# Reshaping a Minibinder Against a CGNR Zinc Finger Protein

The target was a CGNR zinc finger domain-containing protein from Nonomuraea, possibly shown here as a single domain. The binder was a 78-residue minibinder.

Target sequence: MELAVLLVNVLAVGEAHGRDLEPPADGAARRAAVLDATARLERPPAGALTAADADHLAEVAAELRPVFGGGPDSVGSLNALLVRYGAVAHLSGEPPMLAFHQPGASLVEAWAADIGTALAMVIGVGQGVRLRSCEAEGCSLVFFDVTRNASRRFCGLSCQNRAKASAYRARRRS

Starting binder sequence: SDVELVAIELAQLQFELNAFLEYPGVSRADRLAAFDAAERSSRRIVERYLKDSENPDRIRAAYREFLAILREKRRSLN

Co-folded model of the target and the binder:
Amino acid sequence: MELAVLLVNVLAVGEAHGRDLEPPADGAARRAAVLDATARLERPPAGALTAADADHLAEVAAELRPVFGGGPDSVGSLNALLVRYGAVAHLSGEPPMLAFHQPGASLVEAWAADIGTALAMVIGVGQGVRLRSCEAEGCSLVFFDVTRNASRRFCGLSCQNRAKASAYRARRRS
Amino acid sequence: SDVELVAIELAQLQFELNAFLEYPGVSRADRLAAFDAAERSSRRIVERYLKDSENPDRIRAAYREFLAILREKRRSLN
Repeated sequence: MELAVLLVNVLAVGEAHGRDLEPPADGAARRAAVLDATARLERPPAGALTAADADHLAEVAAELRPVFGGGPDSVGSLNALLVRYGAVAHLSGEPPMLAFHQPGASLVEAWAADIGTALAMVIGVGQGVRLRSCEAEGCSLVFFDVTRNASRRFCGLSCQNRAKASAYRARRRS
Repeated sequence: SDVELVAIELAQLQFELNAFLEYPGVSRADRLAAFDAAERSSRRIVERYLKDSENPDRIRAAYREFLAILREKRRSLN
């Protein structure tokens, strides 16, 4: 889930941690943001991605975003993504390995199909509630909740503390 | 169960890696870096589950199996 969360949070959110954000708006800025995020998380180097790949990743991220937060269209949106990127099971390589992207898919298309399939597996085993959006005011970050009881409501401690402070002030005013 | 979730996350990491290794223009250095990063990511994923798991031995067994597959693929490509 790390890559799905990375792509959405880098490319498809307009607010985080109580602040308005401008997501990167062109291929160069999108590429730079993805490279920076992959480096921070010590993920495989993404230097082979082009600016055009990054524009395509921004489209994928926008399509992934509705899958988080449990909205009524999350399953429908995910099914549409799977169809768009041609997600079907096939054996690829030598020795044969399971893949869910078409032969000859671009890296972005392969990632979209394979990410979409993994998200479908999470929902299909009854764990879709763990595909969460931050509940703090002014934050639209997403996360995959791996806590024992699926009880995580916030993307991190900062947003949790902000939500506690906001709730305290609201009670004082009422 | 958390074992199922770990299996899904490790499978996704393997799919992500395989797509990257097939991408045109990936150098030998980038292949090696991708295997190292996949190992680091897999450890990070597994450690999150192990913090609070009721199934720690099953998660460790799944992780050992994943690492064996990953390391065999690294040897066959390099």

All the structures, and every effect on binding described below, came from computation; nothing was measured at the bench.

The binder has three helices. Helix 1 did most of the work: L5 and I8 met a target surface that includes M121, V122 and the nonpolar part of R130, while F15 lay against L98, F100 and D114. Further along, N18 and E22 approached the target strand residues S92, M97, L98 and A99. Helix 2 carried a row of arginines, R40, R44 and R48, facing the target's acidic E2 and E42. Helix 3 contributed little beyond K73, which rested on M97. A loop placed D52 and E54 beside the target's R148.

Each mutant was built on the baseline, meaning the best design so far. Its replacements were kept only if the prediction improved.

## F15S

F15, in the middle of helix 1, lay against the target's L98, F100 and D114. The replacement swapped a large aromatic ring for a small hydroxyl-bearing side chain.

This mutant came out ahead in the prediction, and S15 joined the baseline. S15 touched A99 and F100 and was modelled hydrogen bonding to H101, D114 and the backbone of F100. A small polar side chain probably suited this partly polar spot better than a bulky ring did.

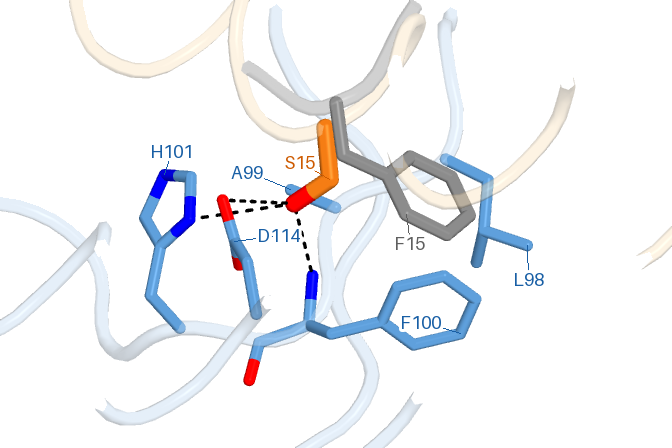
Close-up of F15S, with the old side chain in gray, the new one in orange and target residues L98, A99, F100, H101 and D114 in blue. The close-ups each come from a single predicted structure, whose polar contacts are dashed; the text counts only contacts that most of the models share.

## Q12S, N18V and F35V

Two of these replacements were in helix 1. Q12 touched the target's D114 and A118, while N18 contacted M97 and A99 and hydrogen bonded to the backbone of M97 and L98. F35, in helix 2, had no lasting contact with the target.

The modelled interface improved again, and all three replacements were carried forward. V18 gave up the hydrogen bonds but rested against M97, A99 and H101. S12 made only marginal contact, and V35 made none that lasted. Valine's nonpolar surface plausibly suited M97 and A99, but the gain cannot be divided among three simultaneous changes.

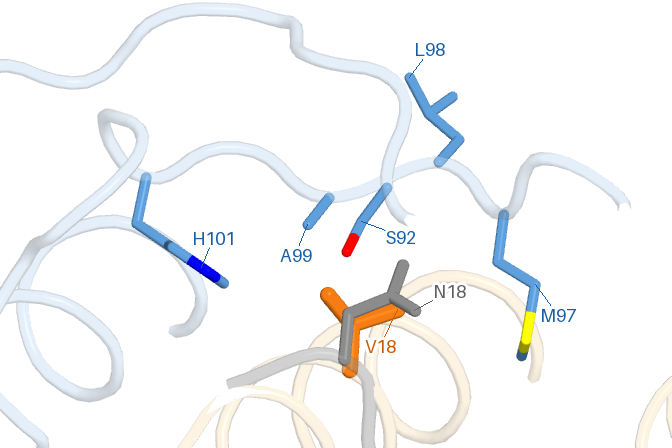
Close-up of N18V, with target residues S92, M97, L98, A99 and H101.

## E9Q, E16K and A37L

In helix 1, E9 touched the target's M1 and F144, and E16 contacted L3 while forming a salt bridge with R43. A37, in helix 2, grazed E42 and P44.

This mutant fell behind the baseline, which stayed as it was. Q9 kept its predecessor's contacts. K16 lost the salt bridge to R43, touched L3, E42 and D114, and hydrogen bonded to D114 through its own backbone. L37 moved onto L41, while the salt bridge between R40 and E42 disappeared. The contacts did not show which replacement was responsible.

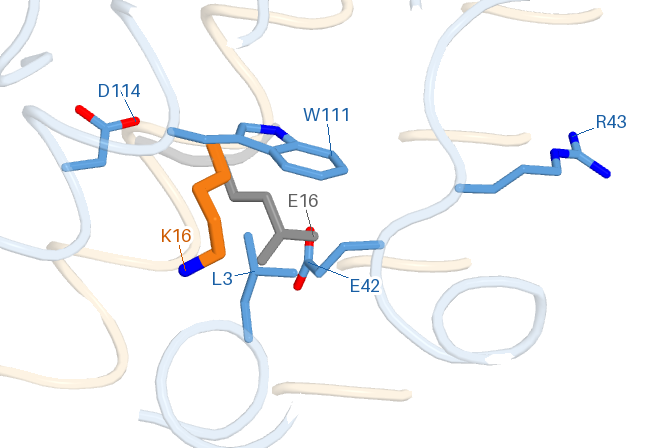
Close-up of E16K, with target residues L3, E42, R43, W111 and D114.

## L17V

L17, in helix 1, rested on the target's M97. Valine is also nonpolar, but slightly smaller.

The prediction hardly moved, so L17 remained. V17 still met M97, and its neighbor V18 gained contact with S92, although R44 lost its salt bridge with E42. The likely reason for the small effect is that one nonpolar side chain replaced another at a nonpolar contact.

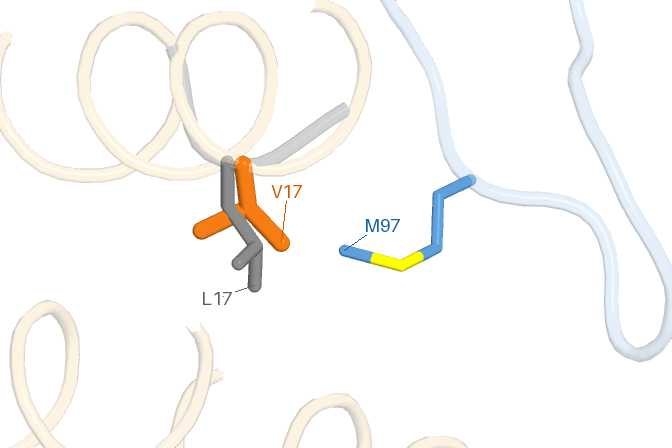
Close-up of L17V, with target residue M97.

## R40Y

R40, in helix 2, formed a salt bridge with the target's E42. Tyrosine offers an aromatic ring and a hydroxyl, but no positive charge.

The modelled interface deteriorated sharply, and R40 was retained. The prediction could not place this mutant reliably, so there were no new contacts to interpret. Loss of the charge opposite E42 is a plausible cause, but only an inference.

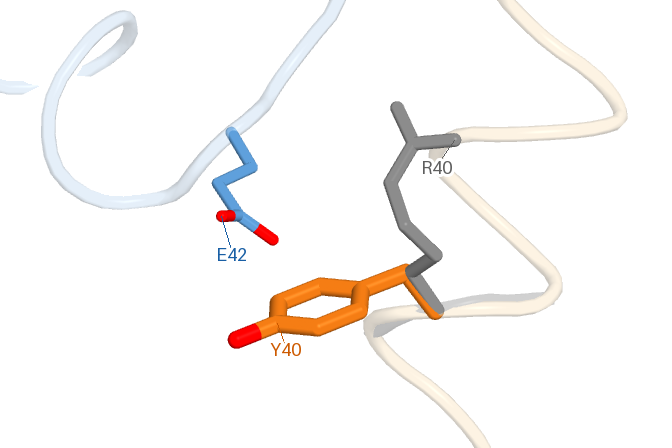
Close-up of R40Y, with the mutant laid onto the earlier design's pose and target residue E42 shown.

## I45V

I45, in helix 2, lay against the target's E2. This replacement trimmed a nonpolar side chain without changing its character.

The mutant was predicted to bind about as well as the baseline, which did not change. V45 still touched E2, and E9 gained a hydrogen bond to the backbone of M1. So small a change in size probably mattered little here.

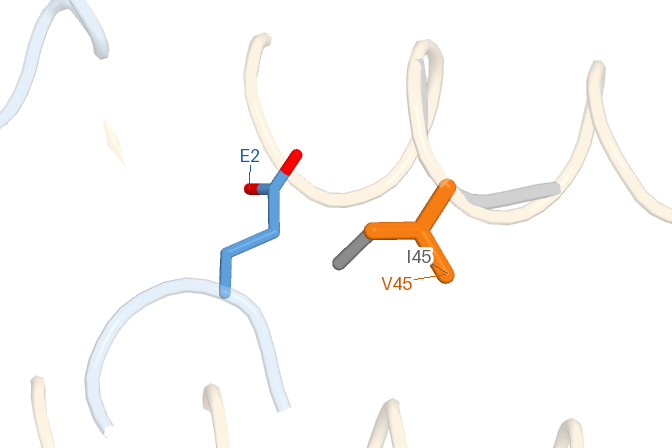
Close-up of I45V, with target residue E2.

## E16W, R40V and I69V

E16 contacted the target's L3 and paired with R43, while R40 paired with E42. I69, in helix 3, rested on M97.

The mutant came out far behind in the prediction, and none of the three was adopted. W16 turned to L98, F100 and M121, while V40 and V69 had no lasting target contact. Y23 also lost its contacts with A48 and L107. Putting uncharged side chains near R43 and E42 may have been costly, but the three effects cannot be separated.

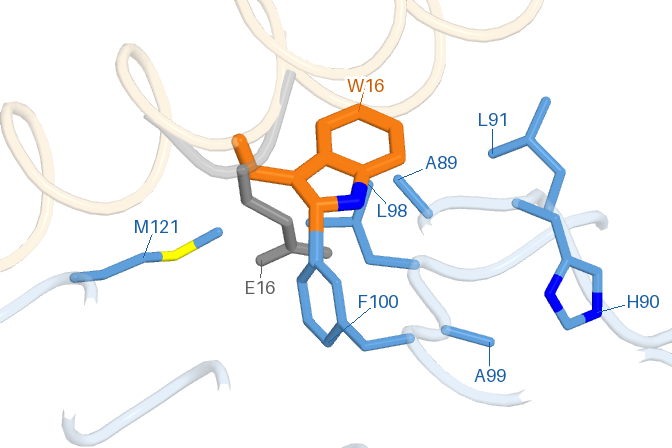
Close-up of E16W, with the old binder laid onto the new pose and target residues A89, H90, L91, L98, A99, F100 and M121 shown.

## A19I, Y49W and K73L

A19, in helix 1, made slight contact with several target residues, including H101, A110 and D114. Y49, in helix 2, touched V146, and K73, in helix 3, lay on M97. All three replacements were nonpolar or aromatic.

Overall, this mutant matched the baseline, which was left alone. I19 made fuller contact with H101, A110, W111 and D114; W49 reached R130, F144 and V146; and L73 covered P95 and M97. Q14, however, lost its hydrogen bond to the backbone of L98. The contacts do not explain why so much added surface brought no predicted gain.

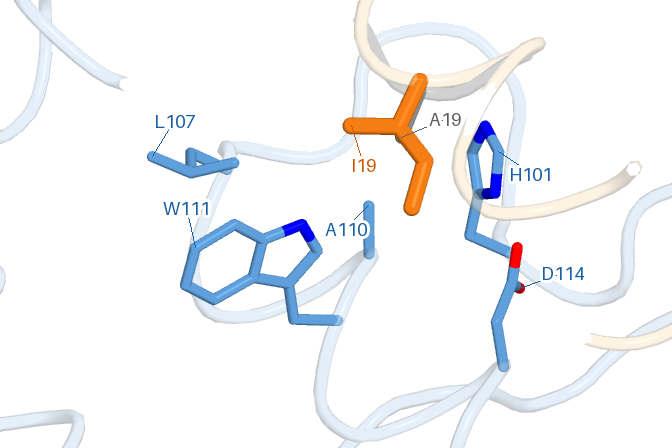
Close-up of A19I, with target residues H101, L107, A110, W111 and D114.

## E16R

E16 was replaced alone this time, reversing the charge of the side chain that paired with the target's R43.

There was no meaningful shift in the prediction, and E16 stayed. R16 formed a salt bridge with E42 in place of R40, and also touched L3, W111 and D114. Exchanging one charged pairing for another probably kept the balance even.

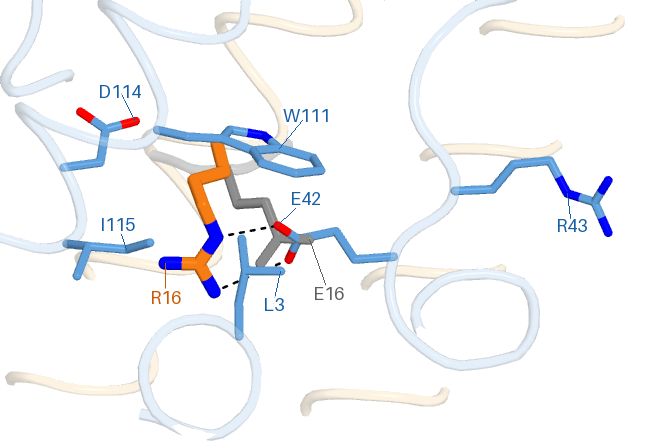
Close-up of E16R, with target residues L3, E42, R43, W111, D114 and I115.

## R48K

R48, in helix 2, formed a salt bridge with the target's E2. Lysine keeps the positive charge on a different end group.

Predicted binding was essentially unchanged, so R48 was kept. K48 preserved the salt bridge, while Q14 lost its hydrogen bond to the backbone of L98. Conserved charge is the simplest explanation for the even result.

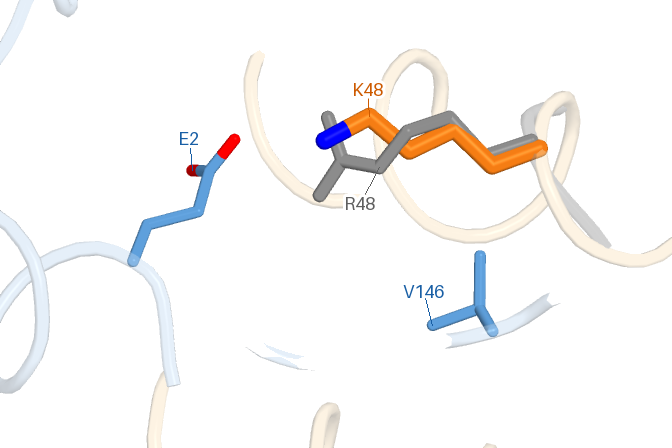
Close-up of R48K, with target residues E2 and V146.

## E54W

E54, in the loop after helix 2, both touched the target's R148 and paired with its charge. Tryptophan replaced that charge with a broad aromatic surface.

This mutant was level with the baseline, and E54 remained. W54 still lay against R148, but without the salt bridge. Aromatic contact may have made up for the lost charge pairing, perhaps helped by nearby D52, which also met R148.

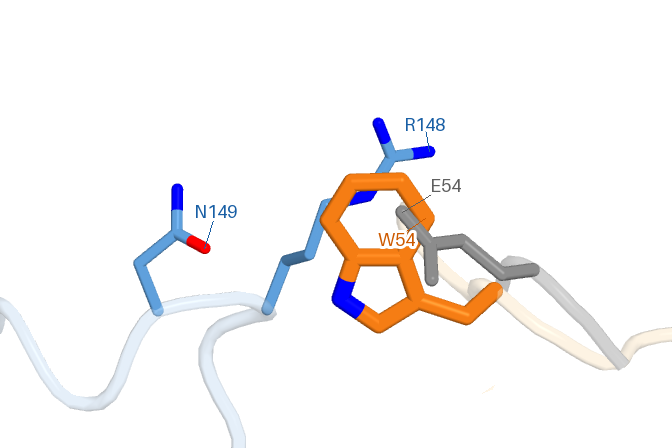
Close-up of E54W, with target residues R148 and N149.

## R48E

Here R48, the salt-bridge partner of the target's E2, received the opposite charge.

Even so, the prediction stayed about where it was, and R48 was retained. E48 lost the pairing and only grazed V146, while E9 gained a hydrogen bond to the backbone of M1. R44 also paired with E2, which may be why the charge at position 48 was not essential.

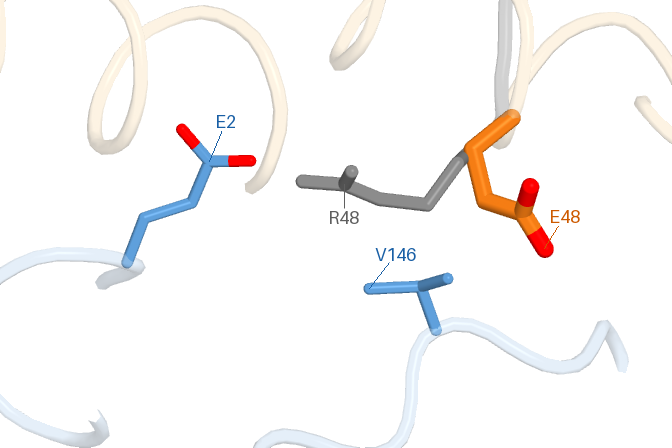
Close-up of R48E, with target residues E2 and V146.

## S41N, E54Q and E72L

S41, in helix 2, hydrogen bonded to the target's R43. E54 paired with R148, and E72, in helix 3, made faint contact with P95.

The combination neither helped nor hurt in the prediction, so the baseline stood. N41 kept the bond to R43 and added one to the backbone of E42. Q54 still touched R148 without a salt bridge, and L72 settled on P95. R44 lost its hydrogen bond to the backbone of L41. Gains and losses may have offset one another.

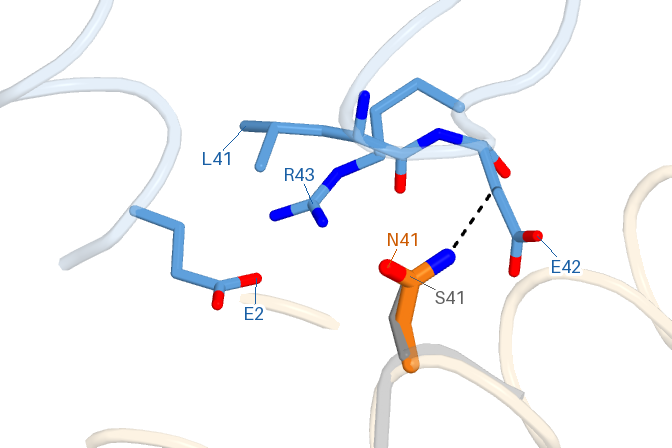
Close-up of S41N, with target residues E2, L41, E42 and R43.

## S15A, E22L and K73D

S15 touched the target's A99 and D114. E22, near the end of helix 1, hydrogen bonded to H90, S92 and H101, and K73 rested on M97.

This mutant came out behind, and the baseline was unchanged. A15 still met A99, F100 and D114 but had no hydroxyl. L22 only brushed S92, and D73 nearly lost M97. Charged, short aspartate probably suited M97 poorly, though its share of the decline is unknown.

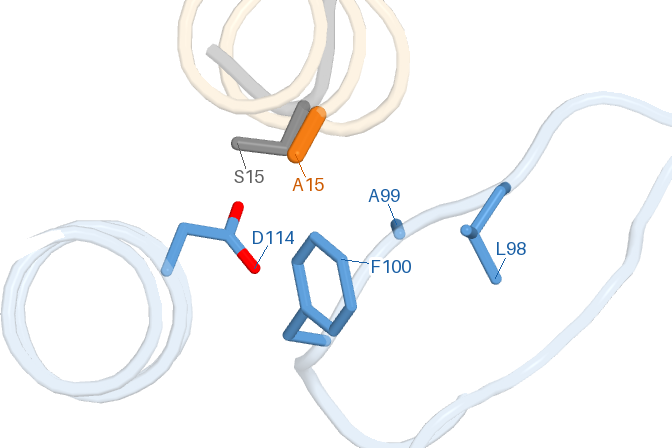
Close-up of S15A, with target residues L98, A99, F100 and D114.

## E9F, E16D and Y49L

E9 touched the target's M1 and F144, E16 met L3 and paired with R43, and Y49 lay against V146.

The modelled interface deteriorated badly, and all three replacements were dropped. F9 added contact with V146, and D16 kept the salt bridge to R43 but lost L3. L49 scarcely reached V146. Shorter or smaller side chains at positions 16 and 49 may have cost useful contact, but no single change can be blamed.

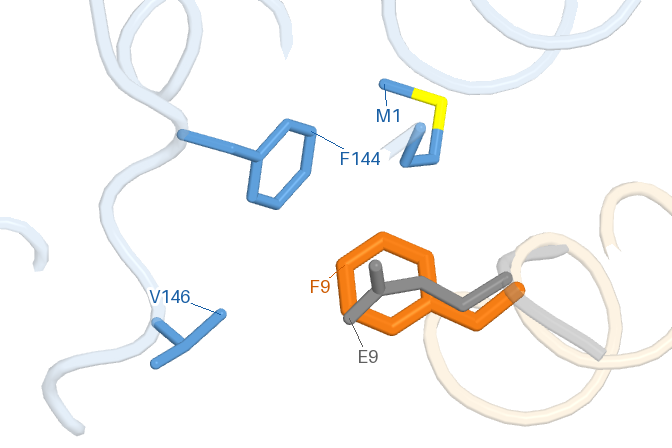
Close-up of E9F, with target residues M1, F144 and V146.

## E22A, Y23E and A37G

E22 hydrogen bonded to the target's H90, S92 and H101. Y23, in the loop after helix 1, touched A48 and L107, and A37 made slight contact with E42 and P44.

Predicted binding was roughly equal to the baseline, which was kept. A22 had no lasting contact, E23 only skimmed A48 and L107, and G37 only skimmed E42. L5 gained contact with V122 and F144, and A11 with F100. That added nonpolar contact may have offset the losses.

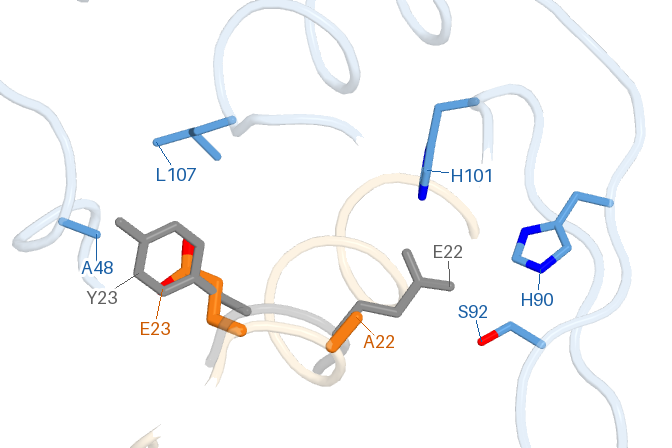
Close-up of Y23E and E22A, with target residues A48, H90, S92, H101 and L107.

## L13D, E22Y and K73L

L13, in helix 1, had marginal contact with the target's R43. E22 held its hydrogen bonds to H90, S92 and H101, and K73 lay on M97.

The prediction worsened, so the baseline stood. D13 still only grazed R43, Y22 rested on S92 and G93, and L73 kept M97. E16 lost some contact with R43, and R44 lost its salt bridge with E42. The contacts did not single out a cause.

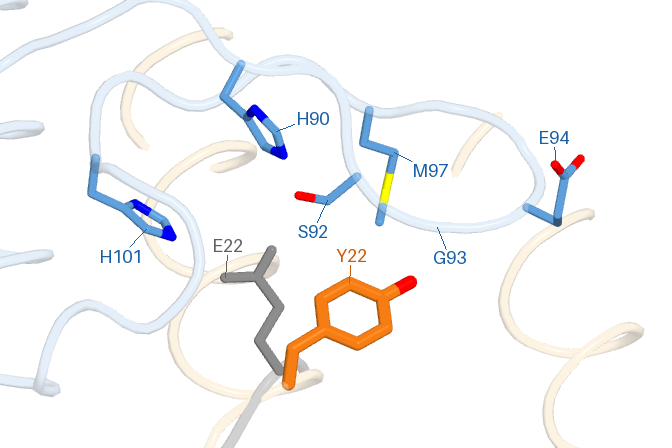
Close-up of E22Y, with target residues H90, S92, G93, E94, M97 and H101.

## The best design

The overall best design carried F15S, Q12S, N18V and F35V. It was predicted to bind far better than the starting binder.

Final binder sequence: SDVELVAIELASLQSELVAFLEYPGVSRADRLAAVDAAERSSRRIVERYLKDSENPDRIRAAYREFLAILREKRRSLN

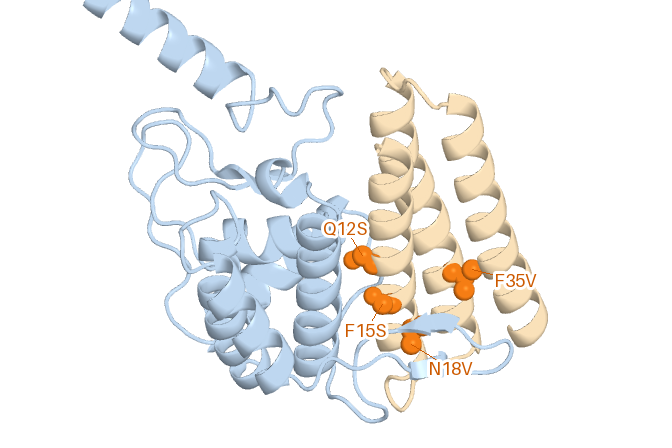
The whole final complex, with the target in pale blue, the binder in pale orange and the side chains that differ from the start as orange spheres.

## What this target wants from a binder

The predictions favor a helix 1 that matches its surroundings residue by residue. Position 15, near A99, H101 and D114, favors small, polar serine over phenylalanine. Beside M97, nonpolar side chains suit positions 17 and 18: leucine and valine were interchangeable at 17, while V18 arrived in an improved group of three. L5 and I8 supply further nonpolar contact near V122 and R130, although neither was varied.

Charge matters unevenly. R40, opposite E42, is the one to protect: tyrosine alone was far worse, and valine appeared in another poor mutant. Position 16 accepted either glutamate or arginine, whereas lysine, tryptophan and aspartate appeared only in mutants that fell behind. Position 48 tolerated even a reversed charge, and E54 could lose its charge without a predicted penalty.

At position 49, aromatic tyrosine or tryptophan looks safer than leucine, though both replacements came in groups. Position 73 can probably be lysine or leucine over M97; aspartate is doubtful. E22's hydrogen bonds look dispensable, since alanine was tolerated in one group.

The main things to avoid are a bulky ring at 15 and the loss of arginine at 40. Nor should added contact be taken as added affinity: larger side chains at 19, 49 and 73 together brought no predicted gain.